Engineer: The target is the VapC45 PIN-like domain-containing protein from Streptomyces, possibly just one domain of it: MAEIESFVSEHATCTSMSLRPDDPDEEWVGKEWGIKERGVCYDENRAGINLLVVDDMKTFQAQAKKQRRAYFVGKNFAVYAGSPTLLTALQDSGLLYLLCKDRGKIPSGFKKEPALVDGCVLTNYAHGF

The starting binder is a nanobody, numbered sequentially rather than by an antibody scheme: QVQLVETGGGLVQAGGSLRLSCAASGSLSNIYAMGWFRQAPGKEREFVATILLYSGRTYYADSVKGRFTISRDNGKNMVYLQMHSLKPEDTAIYYCAAKEFYGPDYDDGTVYWGQGTQVTVSS

In silico complex, binder last:
């Protein structure tokens, strides 16, 4: 968690960090999501940022696809961005956005990598026209 | 609702320059990105350029890098495409687009399109 908080803080304000293991409208700690630890902090506009320690990335991406939720994904963590400002900041951070919807083509000027689940890609094209 | 109106298209000789303008109106508070796309006859609409309105960061298709520049005014409601060193291959209808933010969960967020402006580059 501390490493994720430090990384996010390099790109955005992350204040009032607290562990919040469950939100039934978002995601929760446990084997269903492959989440070991869930934290929430806030940017300067009070937009929520969910910081997720992921111990099963394939399960996490499968559940994110099922729930139609999009995350920025690192090696063993994920971040949920609650604002357009944060979305923009994380798009330039080197993290890739998990995109599980057919939205046509990702332009050649952007990164596109296979995700761990069928029907999803990892991309820095988070503003997806 | 968001309306987009493009202007500045026309006929230009190869090597010439044009500046396209896009005026956005309506409910703009949730628009976080604007961009330009183009469609040549018999081809799919293709990405040209985008600008992220909160950071000012810009992105370009490889085919236009170094020749085209996207910019915006201070009010977030005017977006421009400055085109230089135009080639016959740039001939297309150019569309302004705006992307609404619903949050990452709803990547189906509305994309608003203008009616397009014709750019024709003669050799």
């Amino acid at each position: 968690m501390a490493e994720i908080e430090s990384f996010v803080s390099e790109h955005a304000t992350c204040t009032s960090m607290s562990l919040r293991p469950d939100d039934p409208d978002e995601e929760w700690v446990g084997k269903e999501w492959g989440i070991k630890e869930r934290g929430v902090c806030y940017d300067e506009n009070r937009a929520g940022i969910n910081l997720l320690v992921v111990d099963d990335m394939k399960t996490f991406q499968a559940q994110a696809k099922k729930q139609r939720r999009a995350y920025f994904v690192g090696k063993n963590f994920a971040v949920y961005a609650g604002s357009p400002t944060l979305l923009t900041a994380l798009q330039d951070s080197g993290l890739l956005y998990l995109l599980c919807k057919d939205r046509g083509k990702i332009p050649s000027g952007f990164k596109k990598e296979p995700a761990l689940v069928d029907g999803c890609v990892l991309t820095n094209y988070a503003h997806g026209f | 609702q968001v309306q987009l109106v493009e202007t500045g298209g026309g006929l230009v000789q190869a090597g010439g320059s044009l500046r396209l303008s896009c005026a956005a109106s309506g409910s703009l508070s949730n628009i976080y990105a604007m961009g330009w796309f183009r469609q040549a006859p018999g081809k799919e609409r293709e990405f040209v350029a985008t600008i992220l309105l909160y950071s000012g960061r810009t992105y370009y298709a490889d085919s236009v890098k170094g020749r085209f520049t996207i910019s915006r005014d201070n009010g977030k409601n005017m977006v421009y495409l400055q085109m230089h060193s135009l080639k016959p291959e740039d001939t297309a209808i150019y569309y302004c687009a705006a992307k609404e933010f619903y949050g990452p969960d709803y990547d189906d967020g509305t994309v608003y399109w203008g009616q397009g402006t014709q750019v024709t580059v003669s050799s």

Where does it sit?

Analyst: It covers the target's helical stretch from Pro84 to Asp92, strand residues including Tyr80 and Tyr97, and loops carrying Arg69, Phe110, His127 and Phe129. All three CDRs and some framework residues take part. Every structure and binding change here is computed from modelled interfaces, and none is measured.

Engineer: The first round is Phe101Trp in CDR3, where the phenylalanine lies against target Ser83, Pro84 and Leu87. How would it change engagement?

Analyst: Predicted engagement is about unchanged, so the starting design remains the current lead. Tryptophan touches the same residues, suggesting that this patch accepts a larger aromatic ring without rewarding it.

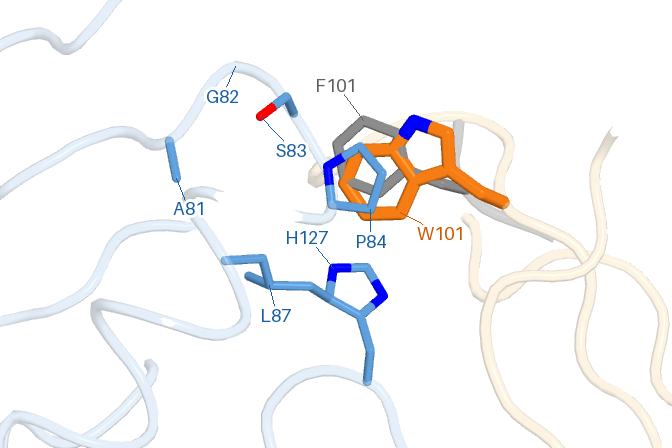
Phe101Trp near target Ser83, Pro84 and Leu87, with the old side chain in gray, the new one in orange and target residues in blue. Dashes in these pictures mark polar contacts in a single prediction; some don't hold up in repeat predictions, and the text doesn't count them.

Engineer: Ala97, at the base of CDR3, touches target Phe129. How does Ala97Ile compare with the current lead?

Analyst: It falls short in predicted affinity. The model cannot settle on a reliable binding arrangement, so there are no new contacts to interpret. A bulky, branched side chain may fit poorly here, but that is a guess.

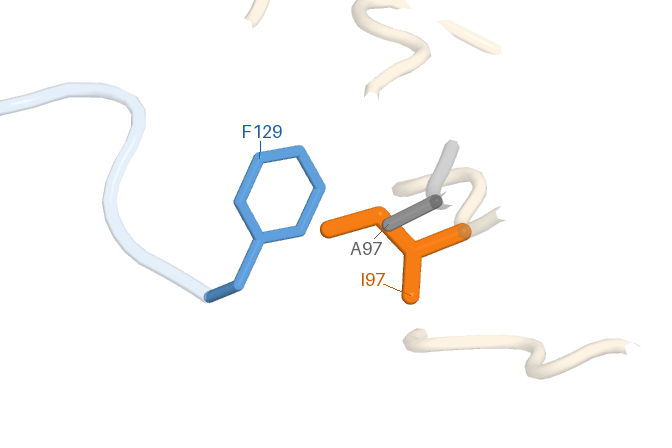
Ala97Ile with target Phe129.

Engineer: Ser55 in CDR2 only grazes target Thr88. Is the effect of Ser55His positive, negative or null?

Analyst: Essentially null in the prediction, and serine stays. Histidine hydrogen-bonds to target Thr88 and the Thr85 backbone, and touches Ala89. Those bonds may only repay the cost of taking polar groups out of water.

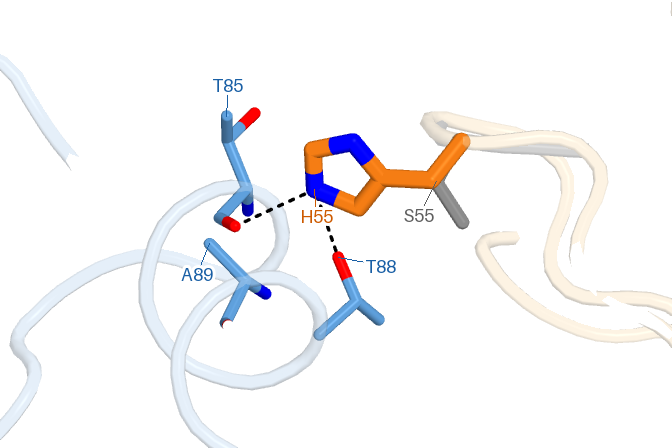
Ser55His with target Thr85, Thr88 and Ala89.

Engineer: Asp108 in CDR3 has no lasting contact with the target. What does Asp108Gly do to engagement?

Analyst: It greatly strengthens predicted engagement, and this becomes the current lead. Glycine makes no lasting contact either. Binder Ala33 shifts from target Phe129 to His127, and binder Lys99 gains a hydrogen bond to the His127 backbone, while binder Tyr59 leaves His127. Glycine may let the loop settle differently, though the contacts do not explain so large a gain.

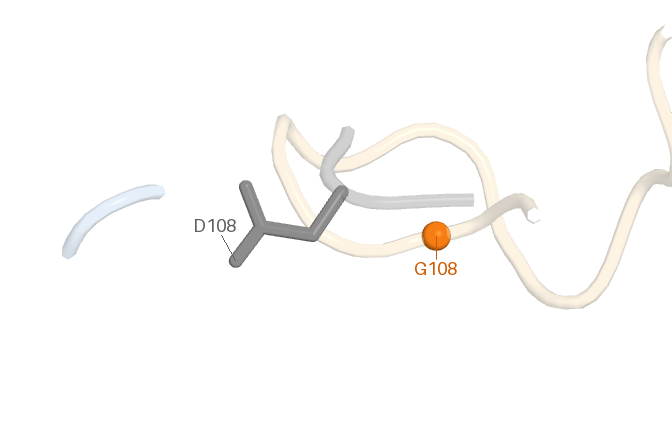
Asp108Gly, with the old binder laid onto the new pose and no target residue close enough to draw.

Engineer: Tyr106 in CDR3 rests against target Arg68, Ala70, Leu99 and Cys100. How does Tyr106Glu compare?

Analyst: Its predicted affinity is below the current lead's. Glutamate hydrogen-bonds to the backbone of target Cys100 and Lys101, and binder Asp107 gains a salt bridge to Lys101, but the Arg68 and Ala70 contacts go. A small, charged group probably covers this partly nonpolar surface less well than a ring.

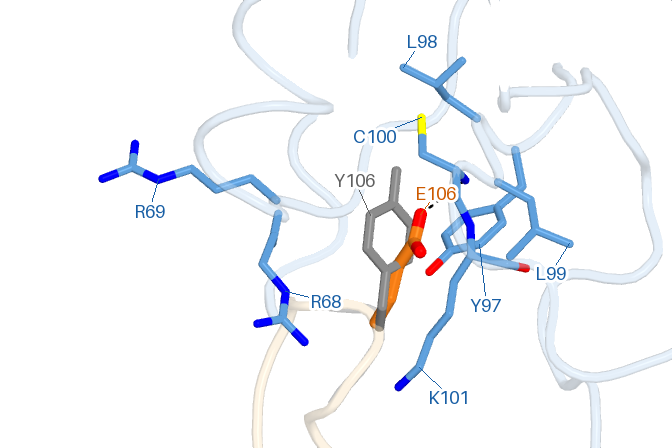
Tyr106Glu with target Arg68, Leu99, Cys100 and Lys101.

Engineer: Arg57 in CDR2 lies against target Asp92. Which way does Arg57Ser move affinity?

Analyst: The predicted effect is strongly positive, so Ser57 joins Gly108 in the current lead. Serine hydrogen-bonds to Asp92. Arginine's salt bridge from the starting design was already absent after Asp108Gly, so a short hydroxyl side chain plausibly serves this carboxylate better than a long, flexible one.

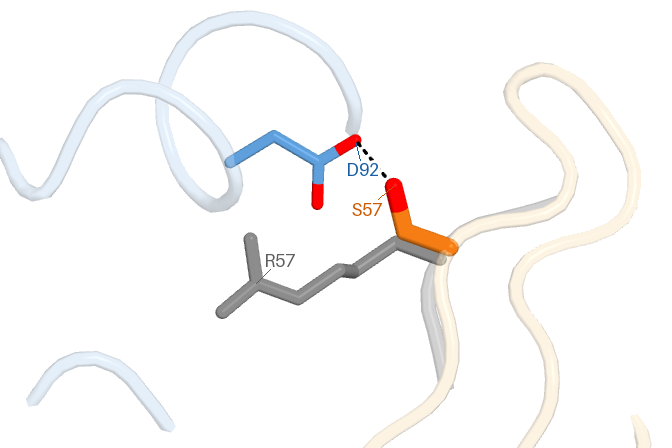
Arg57Ser with target Asp92.

Engineer: Tyr102 in CDR3 makes no persistent target contact. Would Tyr102Thr alter engagement?

Analyst: Modelled engagement stays about the same, and tyrosine is kept. Threonine does not engage the target either, so this side chain probably contributes little to the interface.

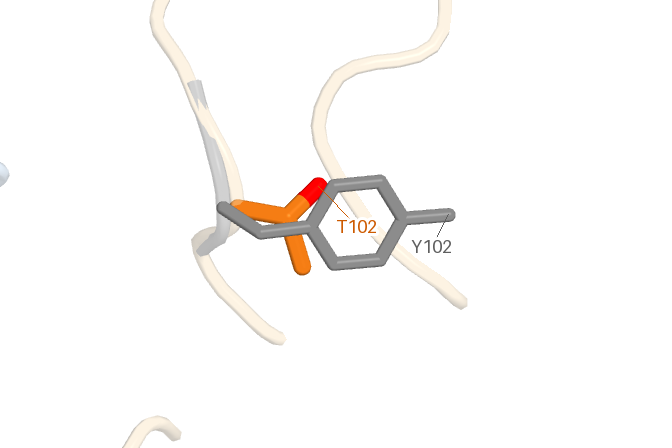
Tyr102Thr, with no target residue close enough to draw.

Engineer: Next is Leu52Pro/Phe101Tyr. Leu52 in CDR2 touches target Thr88 and His127, while Phe101 now spans Gly82, Ser83, Pro84 and Leu87. How does the pair compare?

Analyst: It falls far short of the current lead in the prediction. Proline keeps leucine's partners. Tyrosine hydrogen-bonds to the target's Ser83 backbone but loses Gly82 and Leu87, and binder Lys99 loses its bond to the His127 backbone. Proline could strain CDR2, or the hydroxyl could displace the ring; this round cannot separate the two.

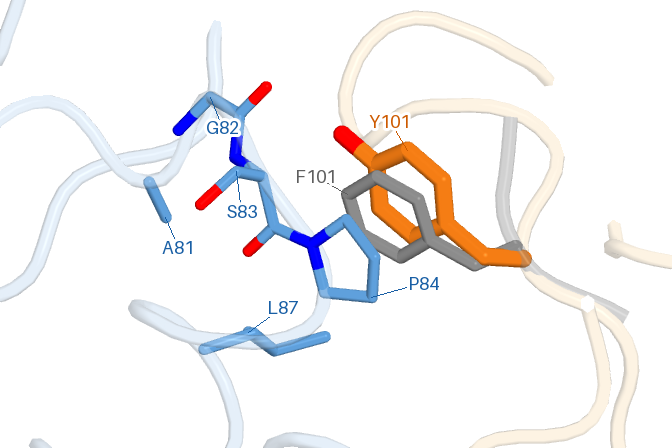
Phe101Tyr with target Gly82, Ser83, Pro84 and Leu87.

Engineer: Asp105 in CDR3 forms a salt bridge with target Arg69 and hydrogen bonds with Tyr80 and the Ala70 backbone. What is the effect of Asp105Ser?

Analyst: Negative for predicted affinity, so aspartate stays. Serine only brushes target Arg68 and Ala70. It apparently lacks the charge and reach to maintain that polar network.

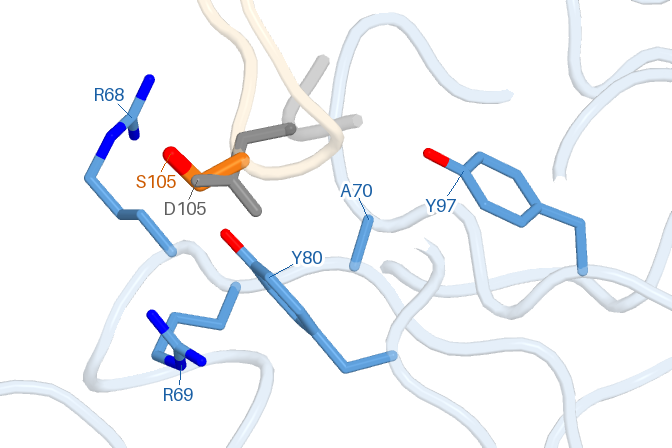
Asp105Ser with target Arg68, Arg69, Ala70 and Tyr80.

Engineer: Back to Phe101, against the target's Gly82 to Leu87 patch. How would Phe101Ser change engagement?

Analyst: It sharply weakens predicted engagement. Serine hardly reaches the patch, and binder Pro104 loses its contacts with target Ala81 and Tyr97. Since tryptophan is tolerated, the likely requirement is a large hydrophobic surface that also steadies the surrounding loop.

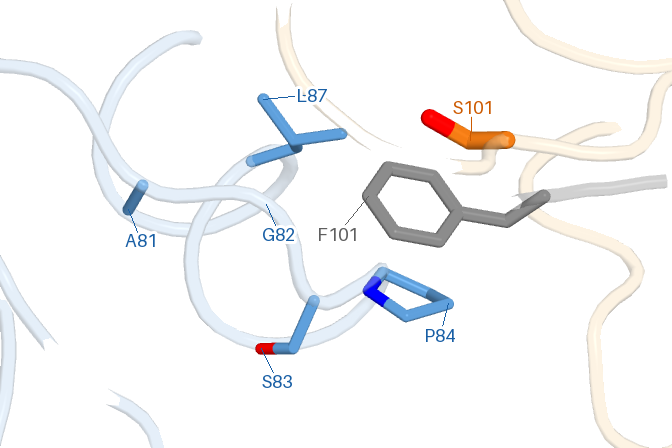
Phe101Ser with target Ala81, Gly82, Pro84 and Leu87.

Engineer: How does Asp105Lys compare, replacing the aspartate that binds target Arg69, Ala70 and Tyr80?

Analyst: It is predicted to bind less well than the current lead. Lysine makes only glancing contact with target Ala70 and Tyr97. Neutral serine and positive lysine both lose the network, so the missing carboxylate is a simpler explanation than charge repulsion.

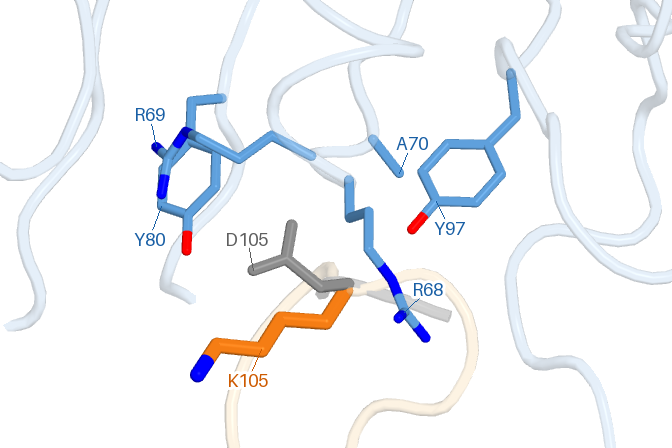
Asp105Lys with target Arg69, Ala70, Tyr80 and Tyr97.

Engineer: Tyr59 in CDR2 hydrogen-bonds to target Asp92 and leans on Phe110. Is Tyr59Arg positive, negative or null?

Analyst: Strongly negative in the model. Arginine keeps Phe110 but bonds to the backbone of target Asn124 and Phe129 instead of Asp92. Binder Tyr32 and Ala33 also lose His127. Tyrosine's rigid ring probably aims its hydroxyl at Asp92, whereas flexible arginine finds other partners and disturbs its neighbours.

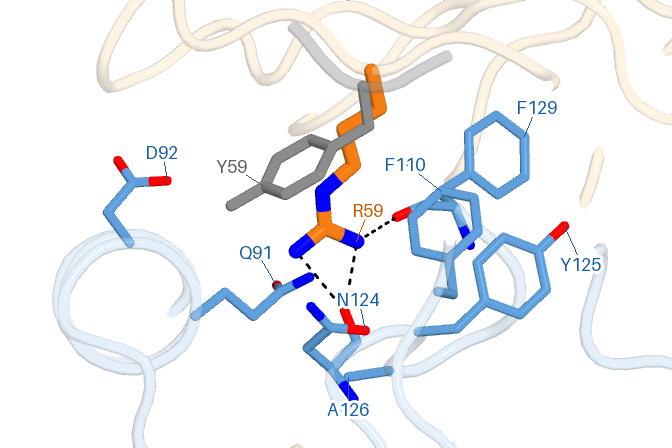
Tyr59Arg with target Asp92, Phe110, Asn124 and Phe129.

Engineer: Ala33 in CDR1 touches target His127. What does Ala33Met do to engagement?

Analyst: Predicted engagement becomes much weaker. Methionine contacts target Phe129 instead, and binder Leu52 trades His127 for Gln91. The longer side chain seems to rearrange a close fit around His127.

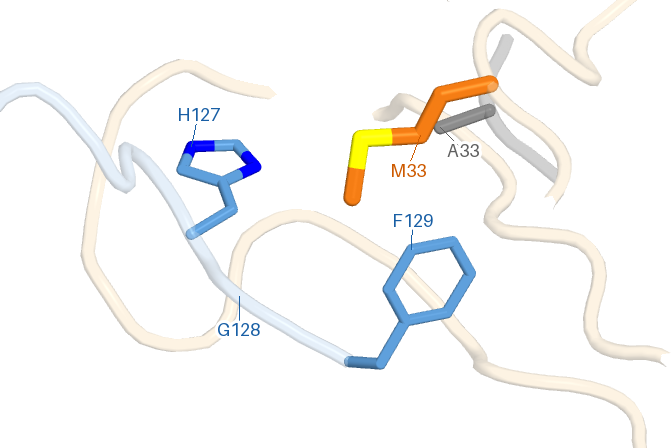
Ala33Met with target His127, Gly128 and Phe129.

Engineer: Thr50 in CDR2 is in light contact with target Phe110, His127 and Phe129. How does Thr50Tyr compare?

Analyst: It trails the current lead in predicted affinity. Tyrosine meets target Phe110, Tyr125 and Phe129 and hydrogen-bonds to Gln91, but binder Tyr32 loses its bond to the His127 backbone. Filling this space may nudge the target's loop out of position.

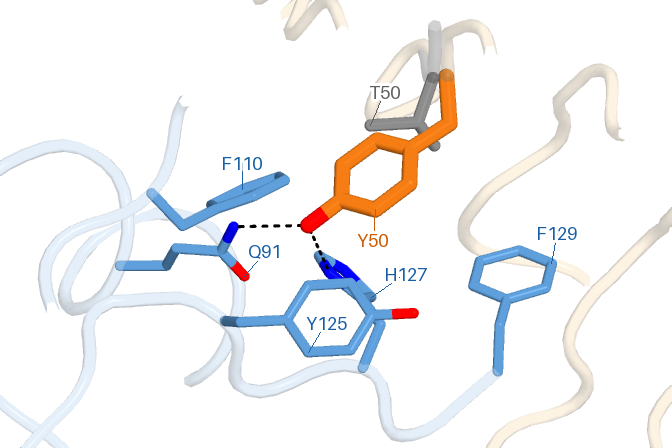
Thr50Tyr with target Gln91, Phe110, Tyr125, His127 and Phe129.

Engineer: Now Lys99Arg/Tyr106Leu, both in CDR3. Lys99 bonds to the backbone of target His127 and Gly128 and touches Phe129; Tyr106 currently contacts Arg68 and Lys101. What is the net effect?

Analyst: The computed effect is strongly negative. Arginine keeps Gly128 and Phe129, loses the His127 bond and sits near the like charge of target Arg103. Leucine contacts target Ala70, Leu87 and Tyr97 instead of tyrosine's partners. Binder Tyr32 also loses its His127 backbone bond. Either mutation, or both, could be responsible.

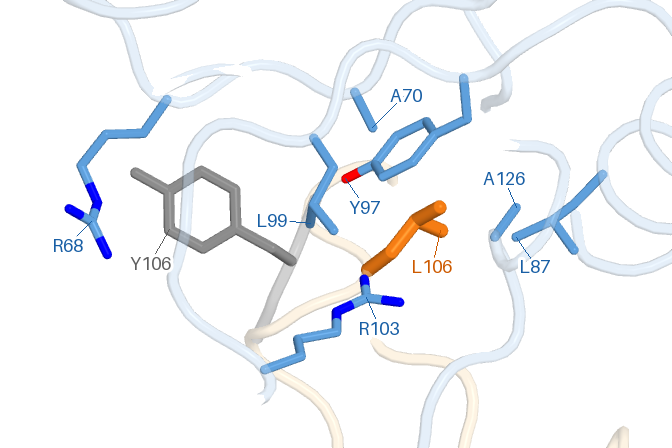
Tyr106Leu with target Arg68, Ala70, Leu87 and Tyr97.

Engineer: In the current lead, Ser55 hydrogen-bonds to target Asp92. Would Ser55Thr change engagement?

Analyst: Predicted engagement hardly moves, and serine stays. Threonine keeps the bond and adds contact with target Thr88. Together with the histidine result, that suggests a position tolerant of different polar side chains.

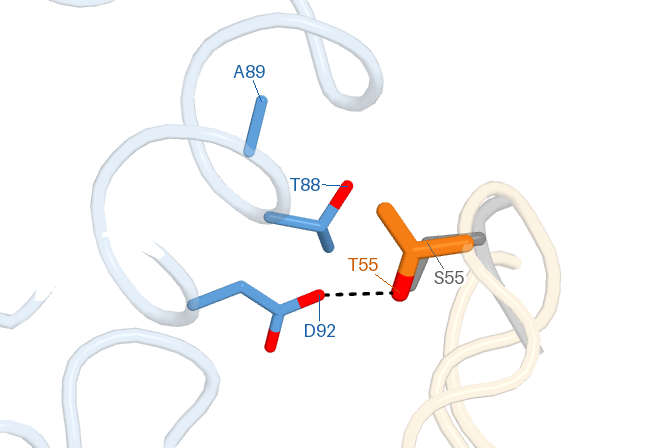
Ser55Thr with target Thr88, Ala89 and Asp92.

Engineer: How does Leu52Pro compare on its own, replacing the leucine against target Thr88 and His127?

Analyst: It falls far below the current lead in the prediction. Proline keeps only Thr88, and binder Tyr32 and Lys99 both lose their bonds to the His127 backbone. Lys99 loses that bond in the earlier pair too, so proline probably distorts the fit around this loop. It could account for that pair's result, leaving Phe101Tyr unresolved.

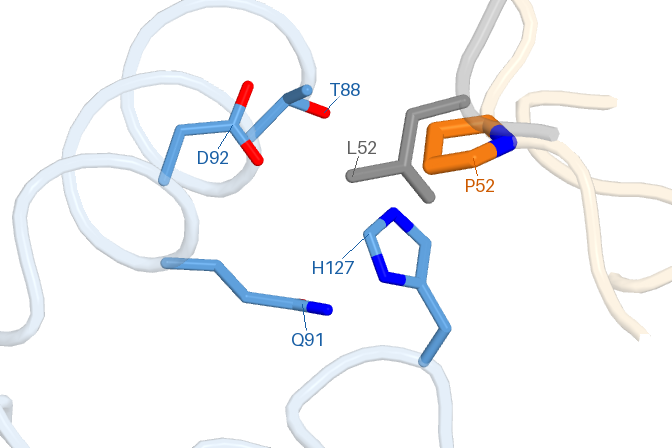
Leu52Pro with target Thr88 and His127.

Engineer: Take Ala97Pro/Tyr106Trp. Ala97 touches target Phe129, and Tyr106 contacts Arg68 and Lys101. Is the effect positive, negative or null?

Analyst: Positive in the prediction, and both mutations enter the current lead. Proline keeps Phe129. Tryptophan spreads across target Arg68 to Ala70, Tyr97 and Leu99 to Lys101, and hydrogen-bonds to the Leu98 backbone. Binder Thr50 gains a hydrogen bond to His127. The broad indole ring plausibly suits this surface, and compact proline may steady the base of CDR3, but neither mutation is tested alone.

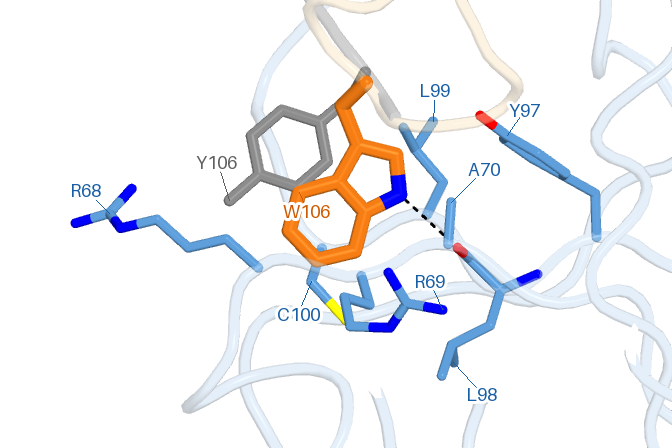
Tyr106Trp with target Arg68, Arg69, Ala70, Tyr97, Leu98, Leu99 and Cys100.

Engineer: Which design is best overall?

Analyst: The one carrying Arg57Ser/Ala97Pro/Tyr106Trp/Asp108Gly. It has a confidently modelled interface and is predicted to bind far better than the start. Its sequence is: QVQLVETGGGLVQAGGSLRLSCAASGSLSNIYAMGWFRQAPGKEREFVATILLYSGSTYYADSVKGRFTISRDNGKNMVYLQMHSLKPEDTAIYYCPAKEFYGPDWDGGTVYWGQGTQVTVSS

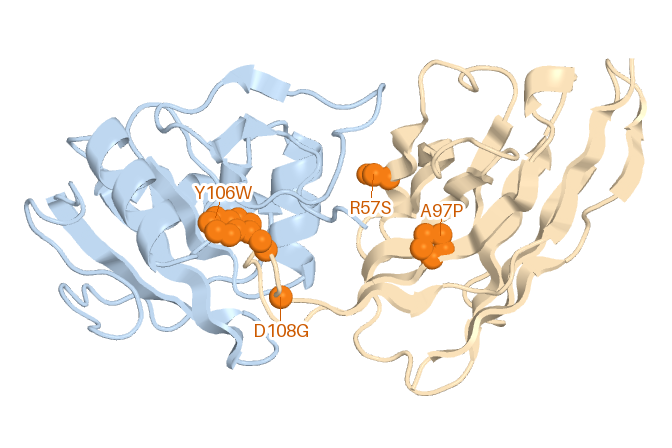
The final complex, with the target in pale blue, the binder in pale orange and side chains that differ from the start as orange spheres.

Engineer: What does this target want from a binder?

Analyst: The predictions favor a close fit around target His127 to Phe129. Binder Tyr32 and Lys99 bond to that backbone, with small Ala33 and Thr50 and hydrophobic Leu52 alongside. Target Asp92 is well served by hydroxyls from binder Ser55, Ser57 and Tyr59.

In CDR3, they favor phenylalanine or tryptophan at 101 against target Pro84 and Leu87, aspartate at 105 beside target Ala70 and Tyr80, and glycine at 108, for reasons the contacts leave unclear. Tryptophan at 106 and proline at 97 are supported as a pair. Binder positions 55 and 102 tolerate the changes tried.

The predictions argue against added bulk at binder positions 33 and 50, proline at 52, arginine at 57 or 59, isoleucine at 97, serine at 101, glutamate at 106 and removing the carboxylate at 105. New hydrogen bonds alone do not ensure a predicted gain, especially when they come at the expense of the hold on target His127.